# A nanobody against a Spiroplasma PTS IIB protein

The surface covered by this nanobody runs from an acidic helix, across an exposed strand and its adjoining loop, to a second helix with both polar and nonpolar side chains. It belongs to the ascorbate-specific IIB component of a Spiroplasma phosphotransferase system (PTS).

Target: MKKILCACGNGMGSSLMIKIKVEKVLEKLGIDGKVDTSSIGEAKGIADNYDVVLCSTYLEEDLDDCSAFVVGLENLMDEAQIEIGLKQAFNI

Starting nanobody: QVQLQESGGGLVQPGGSLRLSCAASGSFSRILRMGWYRQTPGNQRELVATIWAETYITYADSLKGRFTISRENAENTVYLQMNSLKPEDTAIYYCKYKIIDRSGKQLRYWGQGTQVTVSS

The two are predicted to dock like this:
């Protein structure tokens, strides 16, 4: 089972919506995955526990030293961009 | 170990066109994303357009229809076609690549920048 982290800043309502979109894309791609959410600050401390971290492209450098595959999104609500980012992360 | 070479900038009259190019050379296993950004004095660098590895393309909303990003995979080159240029398009244009190196590490590279000047 793959572990995915959405580092969504402080927007708690939008964090749930982003999580749902990511889960929808995982199902579409046939990936067995669990999606967690956090702030970018929390993500720095836990990112190594994840296979993939999704964040804003403007915050990618905050995660440069982690072992996870970082997907920097221009819009975290954009399912098409989430899909291509996850395809890149899992090399499919 | 990746080098970016930008070209195609210069001086153009309002309403004119320019085509920017940015070729990547060096050692890497995958290109994840290529893009163009621009910067005017006293302002932050802003997104113009990106193209993700296959064909997913994003543009800044204000530039849709005038600017077109494209790529040439055989030469690892990204292009920006800029049409109907306006004085407010005057800026330094930077290309940016995001790649996977041969060890699997994600790396980001910026070009040196090329000046585009649209004369009034």
């Amino acid at each position: 089972m793959k572990k995915i982290l959405c580092a969504c800043g402080n927007g708690m309502g939008s964090s749930l919506m982003i999580k749902i979109k990511v889960e929808k894309v995982l199902e579409k791609l046939g990936i067995d995955g669990k999606v967690d959410t956090s702030s970018i600050g929390e993500a720095k401390g836990i990112a190594d526990n994840y296979d993939v971290v999704l964040c804003s492209t403007y915050l990618e450098e905050d995660l440069d030293d982690c072992s996870a595959f970082v997907v920097g999104l221009e819009n975290l609500m954009d399912e098409a961009q989430i899909e291509i980012g996850l395809k890149q992360a899992f090399n499919i | 170990q990746v080098q970016l070479q930008e070209s195609g900038g210069g001086l153009v009259q309002p309403g004119g066109s320019l085509r920017l190019s940015c070729a990547a050379s060096g050692s890497f296993s995958r290109i994840l994303r290529m893009g163009w950004y621009r910067q005017t004095p006293g302002n932050q660098r802003e997104l113009v357009a990106t193209i993700w590895a296959e064909t997913y393309i994003t543009y800044a909303d204000s530039l849709k229809g005038r600017f077109t990003i494209s790529r040439e995979n055989a030469e690892n080159t990204v292009y920006l076609q800029m049409n109907s240029l306006k004085p407010e398009d005057t800026a330094i244009y930077y290309c940016k690549y995001k790649i996977i190196d041969r060890s699997g590490k994600q790396l980001r590279y910026w070009g040196q920048g090329t000046q585009v000047t649209v004369s009034s």

All structures and binding changes here are a computational model's predictions, not measurements. Numbering is sequential along each chain rather than by an antibody scheme. Each round mutates the current lead, the best design so far, and is judged against it.

## The CDR2 tryptophan and the CDR3 edge

The first round tests Trp52→Val, and the variant is predicted to bind far worse. In the starting design this CDR2 tryptophan rests against the target's Val71, Gln81, Ile84 and Gln88, linking strand and helix. With valine the model finds no reliable placement for the binder, which suggests that the complex depends on the broad indole ring.

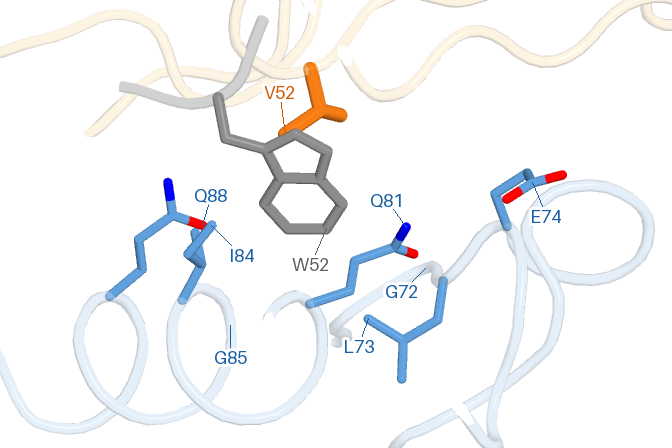
Trp52→Val near Gln81, Ile84 and Gln88, with the old side chain gray, the new one orange and target residues blue. Dashes in these pictures mark polar contacts in a single prediction; the text goes by what most predictions agree on, which may be fewer bonds.

For Lys98→Ile in CDR3, the prediction in a word is better. Lysine forms a salt bridge with the target's Glu60 and a hydrogen bond to the backbone of Val70, whereas isoleucine only grazes Glu60. The gain may arise in the binder's framework, where Tyr37 now hydrogen-bonds to target Thr57 and packs against Tyr58, and the backbone of Leu47 bonds to that same tyrosine. This variant becomes the current lead.

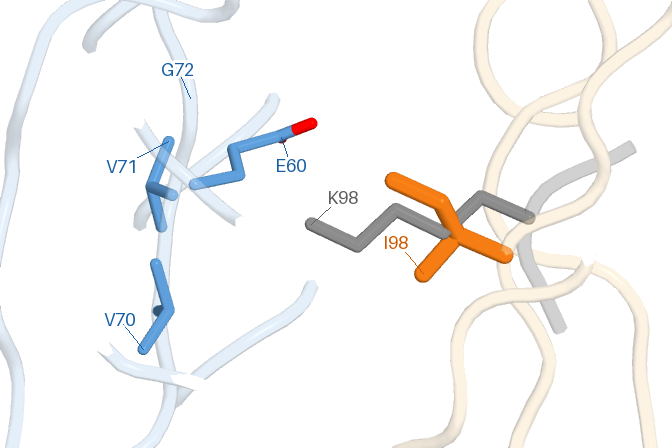
Lys98→Ile beside target Glu60 and Val70.

Introduced into the new lead, Trp52→Leu is a large predicted setback. Leucine still touches the target's Val71 and Ile84, but gives up the contact with Gln81 and the hydrogen bond that tryptophan now makes to Glu74. Hydrophobicity alone seems insufficient where the indole supplies both breadth and a donor.

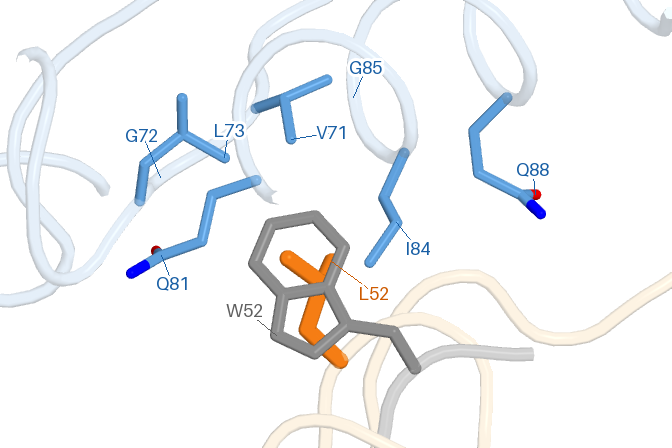
Trp52→Leu among target Val71, Gln81 and Ile84.

## The acidic helix and the Glu74 loop

The Arg108→Tyr variant probably binds about as well as the lead, according to the model. This CDR3 arginine lies against the target's Glu60 and Asp64 and forms a salt bridge with the latter. Tyrosine loses the bridge but covers both residues and Glu61 too, so packing may compensate for charge. The lead keeps arginine.

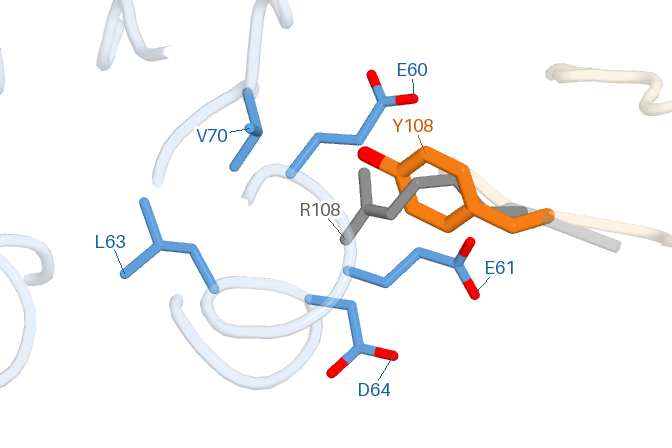
Arg108→Tyr facing target Glu60, Glu61 and Asp64.

The computed verdict on Arg33→His is worse. From CDR1, arginine pairs with the target's Glu60 and hydrogen-bonds to the backbone of Gly72. Histidine, shorter and mostly uncharged, holds no lasting contact, and the binder's Lys96 and Trp110 also let go of Glu61. Both reach and charge appear useful here.

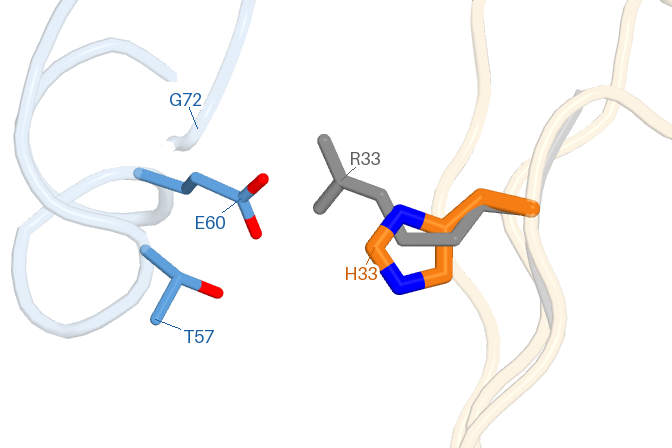
Arg33→His near target Thr57, Glu60 and Gly72.

Thr50→Glu, in CDR2, is likewise a predicted setback. Threonine packs against the target's Glu74 and hydrogen-bonds to it, while glutamate finds no stable partner. The binder's Trp52 and Thr58 lose their bonds to Glu74 as well, plausibly because one carboxylate repels the other and unsettles the surrounding donors.

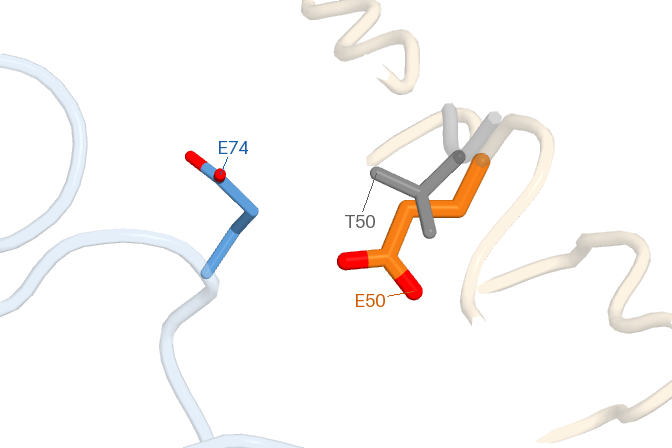
Thr50→Glu beside target Glu74.

## Positions 56 and 98

The Tyr56→Leu variant is expected to bind about equally well, and the lead is unchanged. This CDR2 tyrosine hydrogen-bonds to the target's Asp78 and lies across Ala80, Gln81 and Ile84 on the second helix. Leucine keeps that packing without the bond, suggesting that the hydroxyl contributes little.

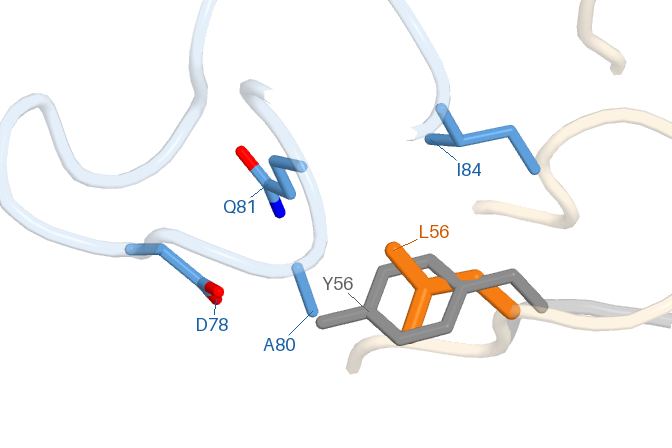
Tyr56→Leu near target Asp78, Ala80, Gln81 and Ile84.

For Ile98→His, the model's answer is worse. Both side chains merely brush the target's Glu60, and histidine also skims Val70, so direct contacts explain little. However, the framework contacts to target Thr57 and Tyr58 that arrived with isoleucine disappear. A compact nonpolar residue may permit a seating that neither lysine nor histidine supports.

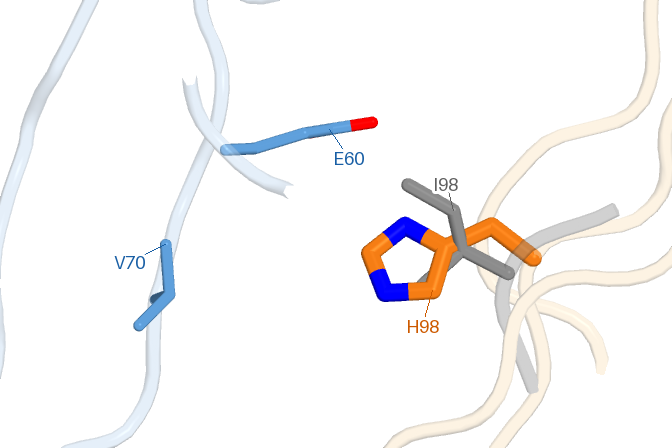
Ile98→His beside target Glu60 and Val70.

Placed in the lead, Tyr56→Pro is a severe setback for predicted binding. Proline retains none of tyrosine's contacts with the target's Asp78, Ala80, Gln81 and Ile84. The binder shifts, and its Leu32 loses a backbone hydrogen bond to target Gln88. Proline's constrained backbone may distort CDR2, adding to the cost of the lost packing.

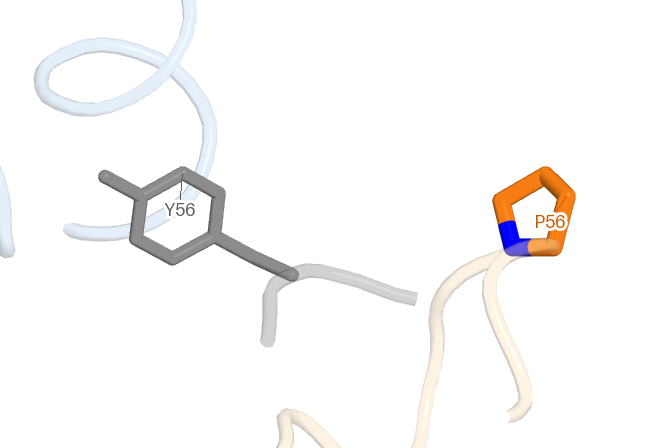
Tyr56→Pro, with the old binder laid onto the new pose and no target residue near enough to draw.

## CDR3 against Glu60, Glu61 and Asp64

The Arg108→His variant is predicted to bind worse. Histidine packs against the target's Glu60 and Glu61 but no longer reaches Asp64, and the binder's Lys96 loses its salt bridge to Glu60. Since tyrosine is tolerated and does reach Asp64, the smaller ring seems to sacrifice charge without enough coverage in return.

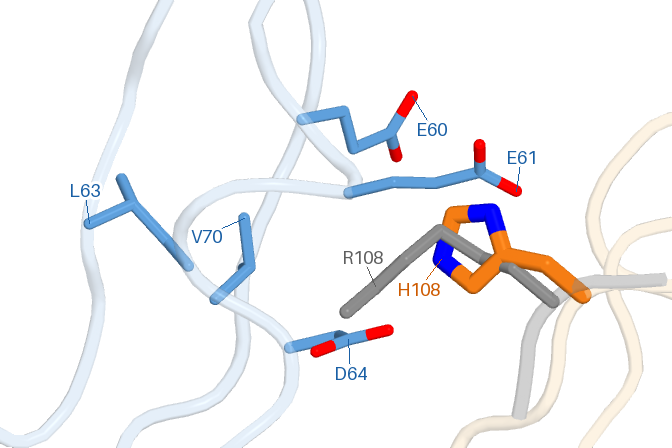
Arg108→His facing target Glu60, Glu61 and Asp64.

With Arg108→Glu, the forecast is far worse. The salt bridge to the target's Asp64 gives way to a negative charge close to Glu60 and Glu61. The binder's Arg33 also loses its bond to target Gly72, and Lys96 its bridge to Glu61. Repulsion is the likely reason this costs more than either ring.

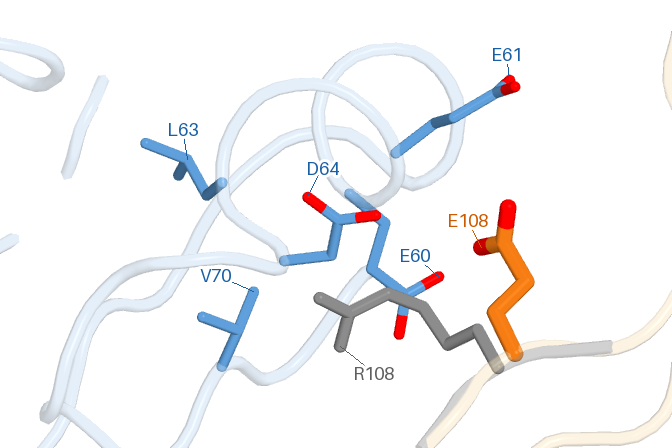
Arg108→Glu facing target Glu60, Glu61 and Asp64.

Introduced nearby, Lys96→Leu is a predicted step backward. Lysine forms salt bridges with the target's Glu60 and Glu61, whereas leucine makes no persistent contact. The binder's Arg108 picks up a bridge to Glu60, apparently without making up the loss. The trade of lysine for a nonpolar residue that helps at position 98 thus does not transfer to 96.

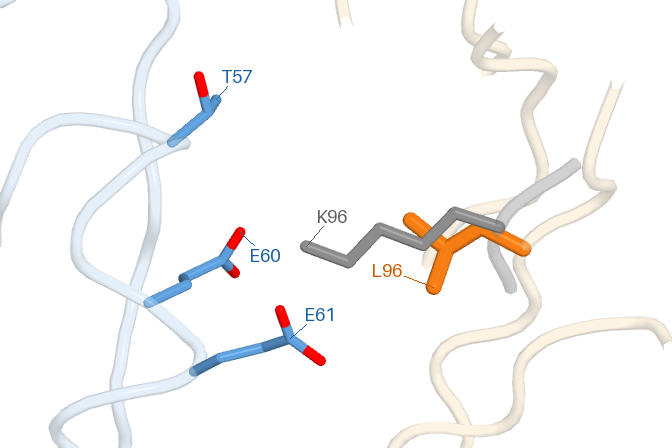
Lys96→Leu near target Thr57, Glu60 and Glu61.

## Position 56 on the second helix

The Tyr56→His variant probably binds about equally in the model, so tyrosine stays. Histidine preserves the hydrogen bond to the target's Asp78 and the packing against Gln81 and Ile84, though not Ala80. Those two retained helix residues are also covered by leucine, and may be what matters most.

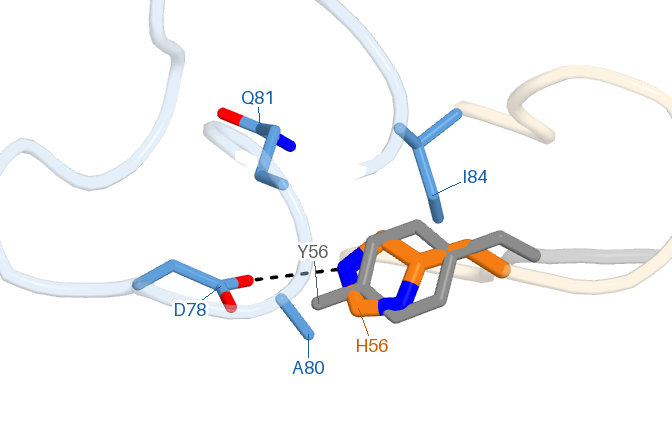
Tyr56→His near target Asp78, Ala80, Gln81 and Ile84.

Summed up in a word, the prediction for Tyr56→Trp is worse. Tryptophan touches the target's Ala80 and Ile84 but loses Gln81 and the bond to Asp78, while the binder's Thr50 and Thr58 give up contacts with Glu74. The larger ring may fit poorly enough to disturb its CDR2 neighbors.

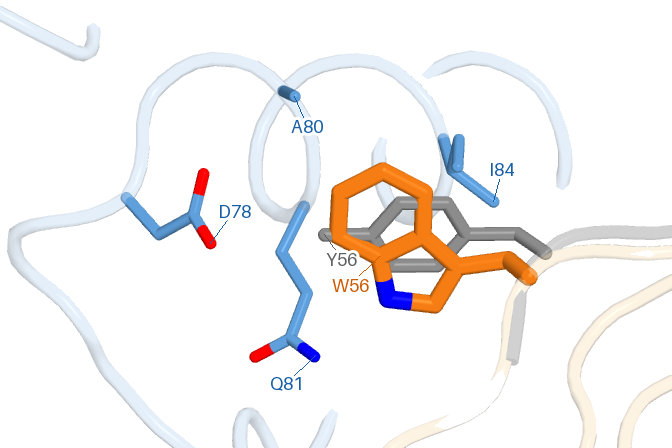
Tyr56→Trp near target Asp78, Ala80, Gln81 and Ile84.

## Around Gln88

In CDR1, Leu32→Lys is a major predicted setback. Leucine packs against the target's Phe69 and Gln88, and its backbone hydrogen-bonds to Gln88. Lysine keeps Phe69 but abandons Gln88 for a salt bridge with Glu60 and a bond to the backbone of Val70. The framework hydrogen bonds to target Thr57 and Tyr58 also vanish, so the new ion pair may come at the expense of overall fit.

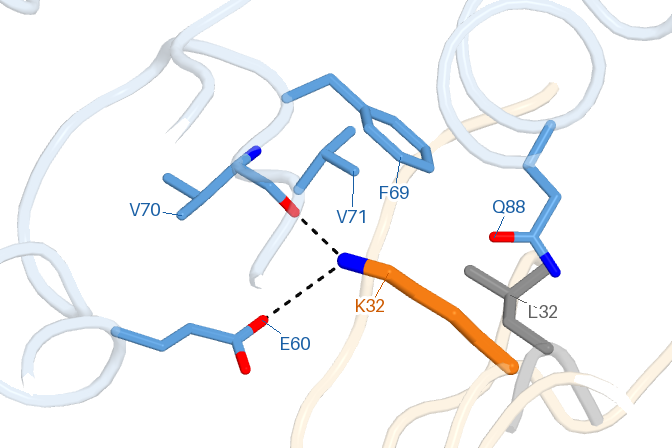
Leu32→Lys among target Glu60, Phe69, Val70 and Gln88.

The Ala53→Gly variant is predicted to bind better and becomes the current lead, with Ile98 retained. Both residues make only glancing contact with the target's Gln88, so the contacts do not explain the gain. Glycine might relieve backbone strain in CDR2 next to Trp52, but that is conjecture.

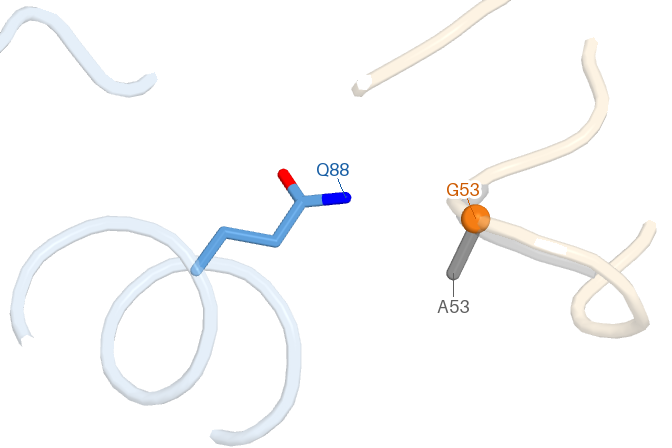
Ala53→Gly near target Gln88.

## Position 108 and the acidic helix

On the lead carrying Gly53, the computed verdict on Arg108→Tyr is neutral. Tyrosine again exchanges the salt bridge with the target's Asp64 for packing across Glu60, Glu61 and Asp64. The two arrangements appear comparable in both backgrounds, and arginine remains.

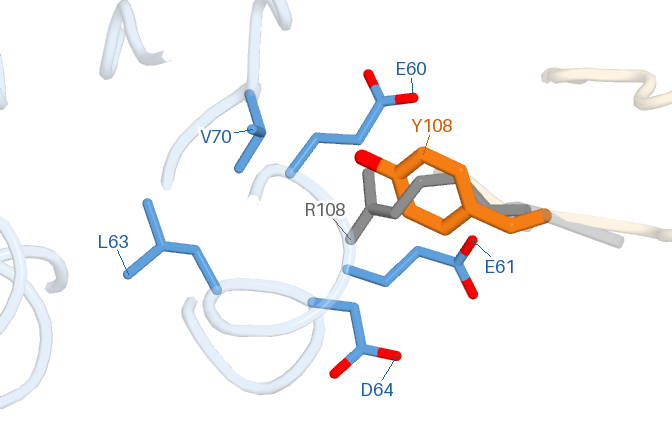
Arg108→Tyr in the Gly53 design, facing target Glu60, Glu61 and Asp64.

## The assembled interface

The best design carries Ala53→Gly/Lys98→Ile. It is predicted to bind far better than the starting nanobody, with a confidently modelled interface.

Final nanobody: QVQLQESGGGLVQPGGSLRLSCAASGSFSRILRMGWYRQTPGNQRELVATIWGETYITYADSLKGRFTISRENAENTVYLQMNSLKPEDTAIYYCKYIIIDRSGKQLRYWGQGTQVTVSS

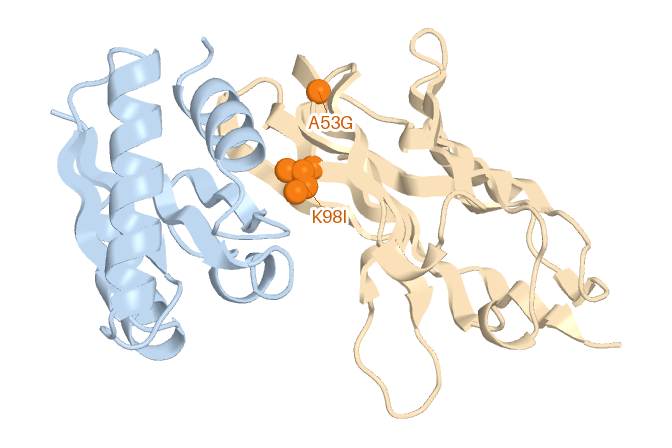
The final complex, with the target pale blue, the binder pale orange and the side chains that differ from the start as orange spheres.

Over the target's strand and second helix, the predictions favor tryptophan at binder position 52 and leucine at 32, against Phe69 and Gln88. Position 56 accepts tyrosine, leucine or histidine, all of which cover Gln81 and Ile84. The target's Glu74 suits neutral donors such as the binder's Thr50, Trp52 and Thr58.

Toward the acidic helix, the predictions favor the binder's Arg33 and Lys96, with arginine or tyrosine at 108 reaching Asp64. Two positions that scarcely touch the target also matter: glycine is preferred at 53, and isoleucine at 98, where it accompanies framework contacts with target Thr57 and Tyr58.

The model disfavors acids at 50 and 108, smaller aliphatic residues at 52, proline or tryptophan at 56, histidine at 33, 98 or 108, and leucine at 96. Positive charge needs careful placement even on this acidic surface, since lysine at 32 or 98 reaches Glu60 yet gives weaker predicted binding than the nonpolar alternative.